The target was the acyl carrier protein of Brochothrix thermosphacta.

Target sequence: MENEIKQIISDVSKVAMTEVHEDAELGNDLAIDSLDLLDVVTELEKKYQIDIPAEDMTDFITVKDIITAVQNTVKSNE

Starting nanobody, numbered sequentially along the chain: QVQLQESGGGLVQAGGSLRLSCAASRSISSFILLNWYRQPPGMQRELVATIDSRGRTAYADSVKGRFTISRDRARNTVYLQMNSLKPEDTGVYYCNALTWDEDKGQFVLYWGQGTQVTVSS

The two are predicted to dock like this:
Amino acid sequence: MENEIKQIISDVSKVAMTEVHEDAELGNDLAIDSLDLLDVVTELEKKYQIDIPAEDMTDFITVKDIITAVQNTVKSNE
Amino acid sequence: QVQLQESGGGLVQAGGSLRLSCAASRSISSFILLNWYRQPPGMQRELVATIDSRGRTAYADSVKGRFTISRDRARNTVYLQMNSLKPEDTGVYYCNALTWDEDKGQFVLYWGQGTQVTVSS
Repeated sequence: MENEIKQIISDVSKVAMTEVHEDAELGNDLAIDSLDLLDVVTELEKKYQIDIPAEDMTDFITVKDIITAVQNTVKSNE
Repeated sequence: QVQLQESGGGLVQAGGSLRLSCAASRSISSFILLNWYRQPPGMQRELVATIDSRGRTAYADSVKGRFTISRDRARNTVYLQMNSLKPEDTGVYYCNALTWDEDKGQFVLYWGQGTQVTVSS
């Protein structure tokens, strides 16, 4: 799951997979803008057949925050 | 700070139409997502419609073909056109906006106070 999420971030944001580590800040380190982030979320929702709540997006600062949100949302849908 | 104010709710007969408005205190062109939610009586709040900053829209299955979300950037307003209304559409309708707060360096979600929609049979 974690590596799959990182790959989606890499593909959508056109950032090398080697730069997509857990502690990387989405804006400051990876230069991901809000539209790219929305596209990432959309692809993750499709892949895992989930709806990520907009209130969870307010916590998205690092790559780890996205991974955690997907993991939590998948568990809630089980 | 962003303030959102809904208007346009009311009582309408089944089959009727309403247009809800959500006025924002600053430019909606900078918002990432603008959403309409509704809370039916005694139920959890549910997403109804969304529009992103690129103009892409999505709808709950229960409202597809009947509801249309749109925006007027010049008026800083998001609309929800509700046609062919059913009693099941009754509830409090909320707009919200996902934004980027430069002072906090994070995404922030703002909610309106809600407007009541009542659809009578």

All structures and changes in binding described here were predicted by computation, and none was observed in an experiment.

The first design combined D52N in the nanobody's CDR2 with V108A in CDR3 and was disfavored by the calculation. It removed a negative charge and shortened a hydrophobic side chain. Neither it nor the starting nanobody could be placed reliably on the target, so no contact accounted for the loss. The starting sequence remained the template, the best design so far.

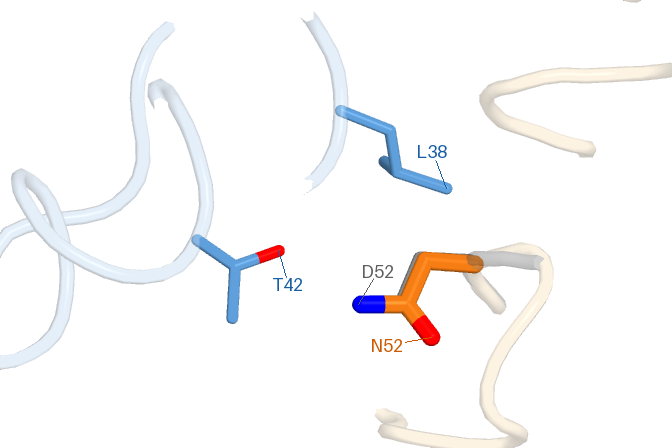
D52N near target Leu38 and Thr42, with the old binder laid onto the new pose, the old side chain gray, the new one orange and target residues blue. Here and below, any dashes link polar atoms that lie close in one sampled model; some don't hold up in repeat predictions, and the text doesn't count them.

L34M, in CDR1, left predicted affinity about the same. One hydrophobic side chain replaced another of similar size, and the binding mode stayed uncertain. The substitution was not kept.

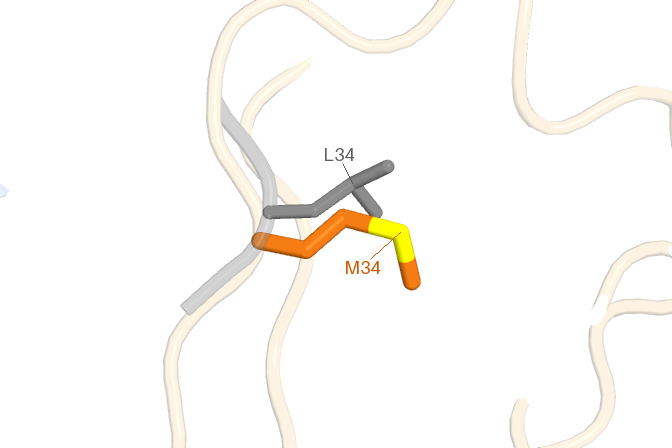
L34M, with no target residue near enough to be drawn.

Pairing I32D in CDR1 with L109Y in CDR3 gave a predicted loss. Both substitutions put polar groups where aliphatic side chains had been, and the aspartate added negative charge against an acidic target. That may have been unhelpful, but the geometry was too uncertain to supply an explanation. The template stood.

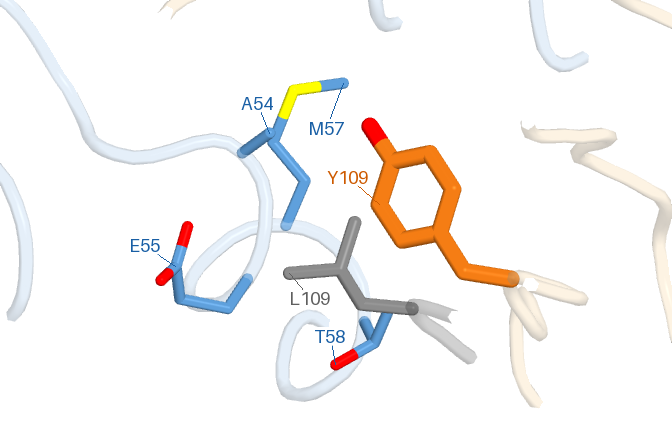
L109Y with target Ala54, Glu55, Met57 and Thr58.

With S53I and R56I, both in CDR2, the nanobody was more likely to bind, by the model. It now adopted a credible orientation, in which Ile53 grazed the target's Leu35 and Ile56 found no lasting partner. A branched hydrocarbon suits a leucine neighbor better than serine does, although so light a touch could not establish which substitution mattered. This design became the template.

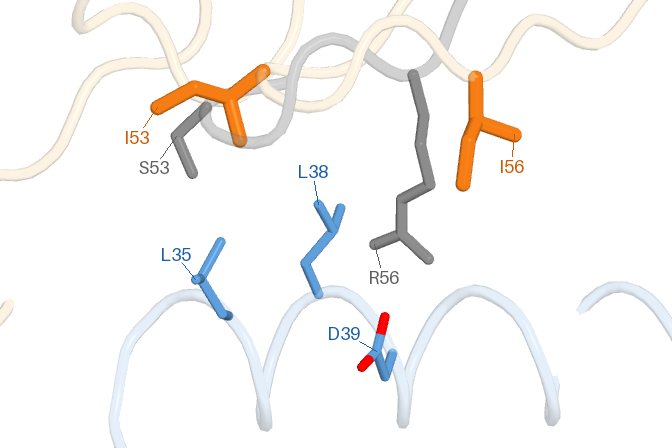
S53I and R56I with target Leu35, Leu38 and Asp39.

I32F in CDR1 together with F107L in CDR3 brought a large predicted loss. In the template, Ile32 had rested against the target's Leu38, while Phe107 had covered its Leu37, Met57 and Thr58. After the exchange, the model could no longer settle on an arrangement. Both positions were still hydrophobic, which suggested that size and shape mattered at one or both. Neither substitution was retained.

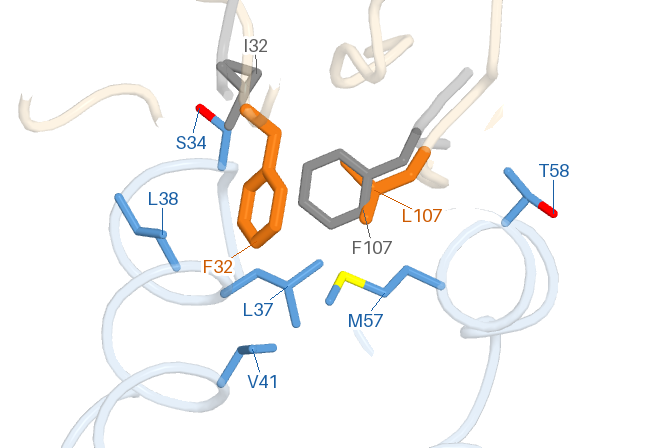
F107L and I32F with target Ser34, Leu37, Leu38, Val41, Met57 and Thr58.

The single substitution N35Q, in CDR1, produced a large predicted gain. The binder's Asn35 had made no persistent contact with the target, whereas glutamine, the same amide on a chain one methylene longer, just reached the target's Ala54. This marginal contact hardly explained so large an effect. The longer side chain may have filled space or supported neighboring loops. Gln35 entered the template.

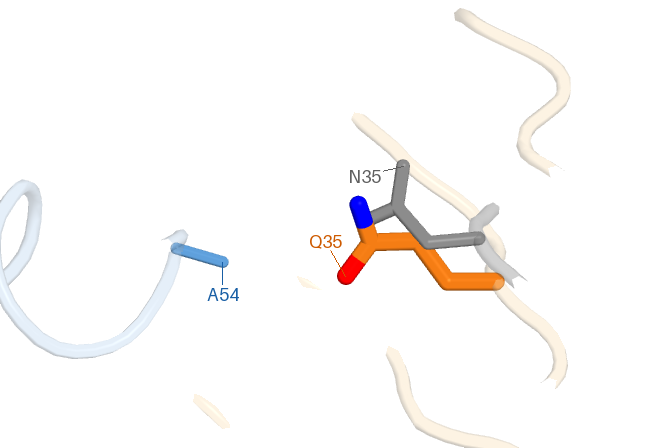
N35Q with target Ala54.

The design carrying R54Y in CDR2 and L109V in CDR3 was strongly disfavored by the calculation. The binder's Arg54 had formed a salt bridge with the target's Asp39. Tyrosine hydrogen-bonded to that aspartate and lay against both it and Leu38, but offered no complementary charge. Meanwhile, the shorter Val109 met the target's Ala54 and Thr58, where leucine had met Ala54 and Glu55. Losing the ion pair was a plausible cost, though it could not be separated from the change in CDR3. The template was unchanged.

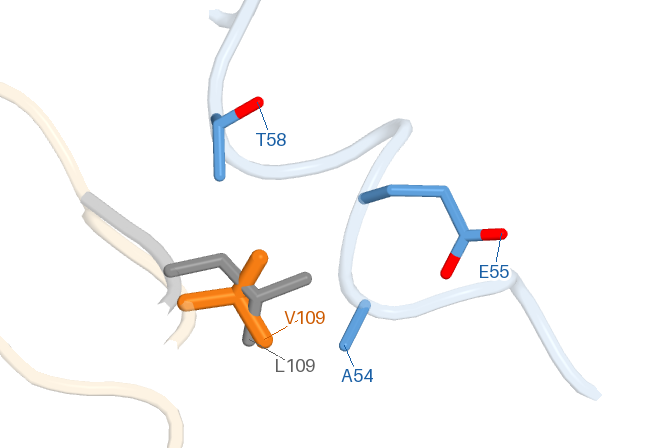
L109V with target Ala54, Glu55 and Thr58.

Predicted affinity was much lower after W100S in CDR3. The indole of Trp100 had lain against the target's Ser34. The new serine made a hydrogen bond to that residue, and the binder's Phe107 also came into contact with it. Evidently these interactions did not make up for the broad ring, perhaps because a small hydroxyl buries little surface and must compete with water for its partner. Trp100 stayed.

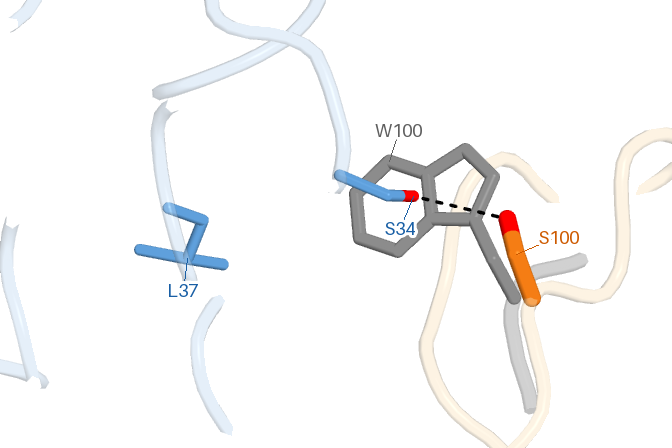
W100S with target Ser34 and Leu37.

Next came I56R, which restored the original arginine, and A58K, both in CDR2; together they were favored by the calculation. Neither Ile56 nor Ala58 had engaged the target consistently. Arg56 now formed a salt bridge with the target's Asp39 and leaned on Thr42, while Lys58 paired with its Glu45 and Asp51. The binder's Asp52 also gained contact with target Leu38. Long, positively charged side chains appeared well matched to this acidic surface, although their separate shares were unknown. The result also showed that the earlier isoleucine at position 56 was dispensable in this setting. Both substitutions joined the template.

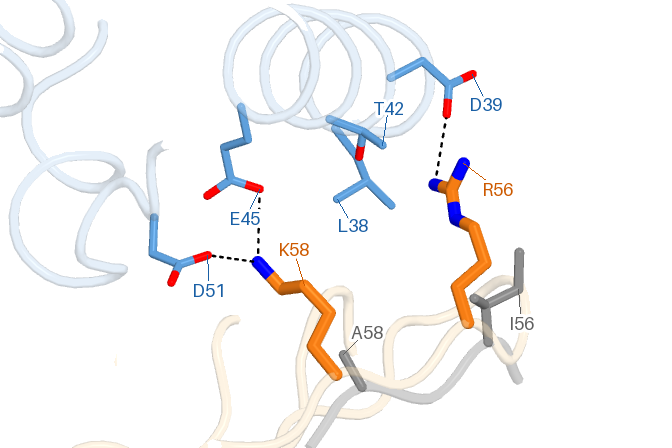
I56R and A58K with target Leu38, Asp39, Thr42, Glu45 and Asp51.

V108A, this time alone, made no appreciable difference to predicted binding. Valine had only brushed the target's Thr58, and alanine did likewise, so the two extra methyl groups seemed to contribute little. The template kept its valine.

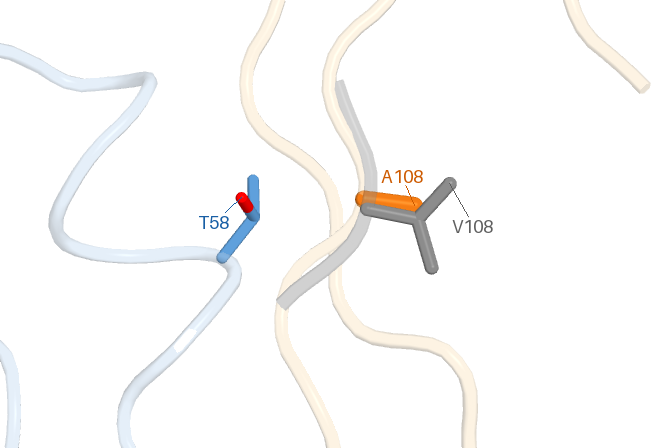
V108A with target Thr58.

The calculation was indifferent to D103S in CDR3. Removing a negative charge might have been expected to help against an acidic protein, but neither aspartate nor serine held a contact with the target. The charge was probably too remote to matter, and the substitution was set aside.

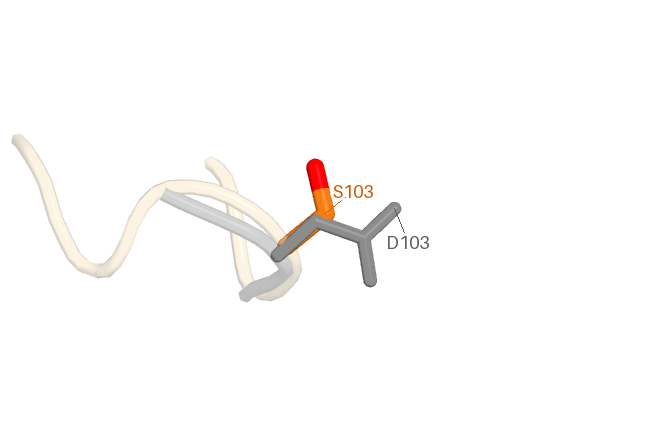
D103S, with no target residue within drawing range.

Combining D103S and V108A again left the nanobody about as likely to bind, by the model. Position 103 remained clear of the target, and position 108 still skimmed its Thr58. Two individually neutral substitutions showed no joint benefit, and the pair was not adopted.

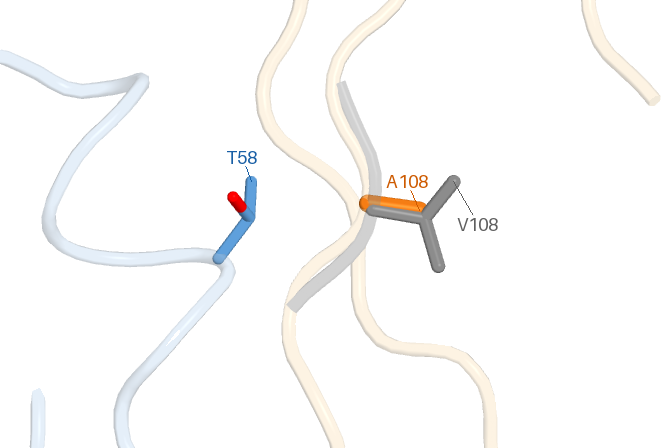
V108A beside target Thr58.

L34M with D103S yielded neither a predicted gain nor a loss. Neither binder position engaged the target before or after. Elsewhere, the framework residue Leu47 came to touch the target's Asp51, but a hydrocarbon has little to offer a charged side chain, and the added contact brought no evident advantage. The template was left as it was.

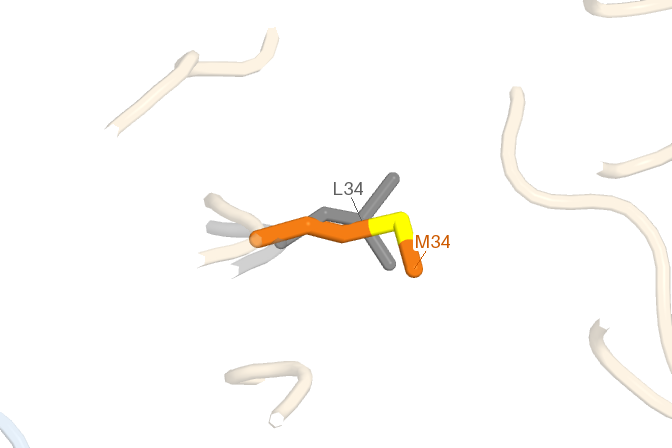
L34M, with no target residue close enough to show.

For S30D in CDR1 with D103S, predicted affinity was essentially unchanged. The pair in effect moved a negative charge from one loop to another, between positions that had no stable target partner with either side chain. This design was not carried forward.

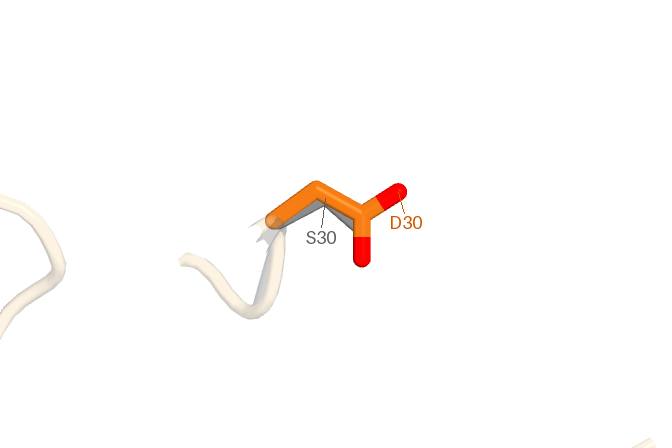
S30D, with no target residue near enough to appear.

Exchanging two CDR3 side chains, through F107L and L109F, made the nanobody far less likely to bind, by the model. Leu107 kept the target's Thr58 but gave up Leu37 and Met57, while Phe109 added Thr58 to the existing contacts with Ala54 and Glu55. The disturbance spread: the binder's Ile53, Trp100 and Gln106 lost their respective contacts with target Leu35, Ser34 and Ile61, while its Ile32 picked up Ser34 and its Arg54 picked up Leu35. With the composition unchanged, the loss suggested that where the ring and the leucine sat was important. The template was retained.

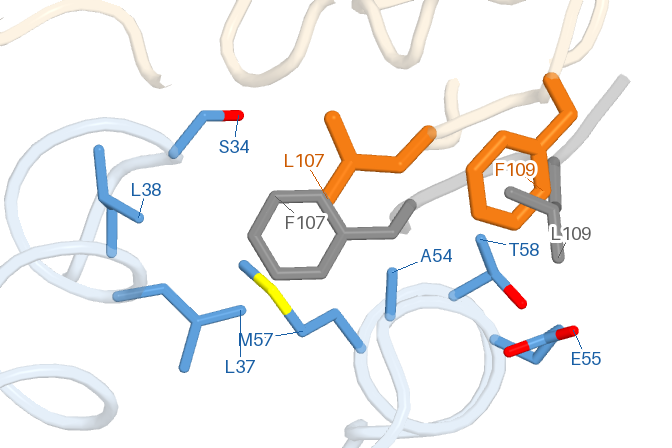
F107L and L109F with target Ser34, Leu37, Leu38, Ala54, Glu55, Met57 and Thr58.

L98F and F107H, also in CDR3, led to a large predicted loss. Phe98 kept leucine's contact with the target's Met57 and extended to Thr58. His107, smaller and more polar than phenylalanine, left the target's Leu37, Met57 and Thr58 to lie against Ser34 and hydrogen-bond with it. The binder's Ile32 also reached that serine, while Trp100 lost it and Gln106 separated from target Ile61. Poorer coverage of the hydrophobic patch was a likely cause, though the extra bulk at position 98 could have contributed. Both substitutions were discarded.

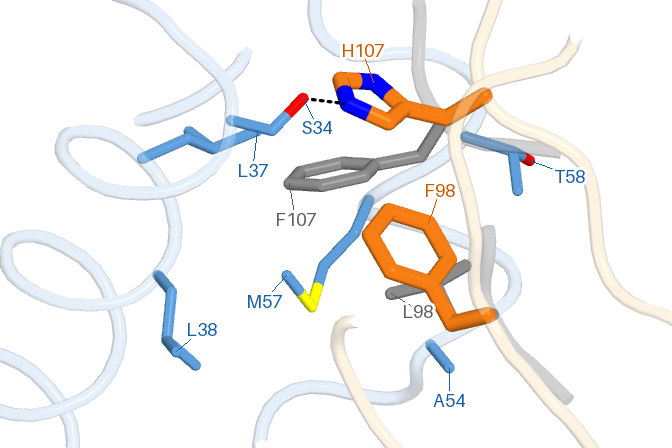
F107H and L98F with target Ser34, Leu37, Leu38, Ala54, Met57 and Thr58.

The best design overall was therefore the template established by I56R and A58K. It differed from the starting nanobody by N35Q, S53I and A58K, was far more likely to bind, by the model, and had a confidently predicted interface.

Its sequence was: QVQLQESGGGLVQAGGSLRLSCAASRSISSFILLQWYRQPPGMQRELVATIDIRGRTKYADSVKGRFTISRDRARNTVYLQMNSLKPEDTGVYYCNALTWDEDKGQFVLYWGQGTQVTVSS

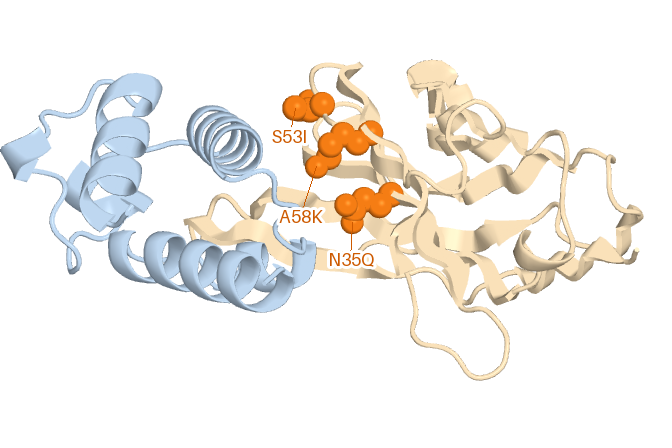
The whole final complex, with the target pale blue, the binder pale orange and the side chains that differ from the start as orange spheres.

Taken together, the predictions favored a binder that covered the target's exposed hydrophobic helical surface and supplied positive charge to the acidic residues beside it. CDR3 provided much of the cover, with Phe107 on target Leu37, Met57 and Thr58, Trp100 on Ser34 and Leu37, Leu98 on Met57, Leu109 on Ala54 and Glu55, and Gln106 on Ile61. The binder's Ile32 and Asp52 met target Leu38, and its Ile53 met Leu35. CDR2 provided the charge, through Arg54 and Arg56 at target Asp39 and Lys58 at Glu45 and Asp51.

The clearest individual preferences in the binder were for glutamine over asparagine at position 35 and tryptophan over serine at 100. The calculation also favored keeping Phe107, Leu109, Ile32 and Arg54, since every design replacing one of them fared worse, although always alongside another substitution. It argued against trading a large ring or a salt bridge for a hydrogen bond, and against treating hydrophobic side chains as interchangeable. The substitutions tried at binder positions 30, 34, 103 and 108, which had little or no contact with the target, offered no predicted benefit.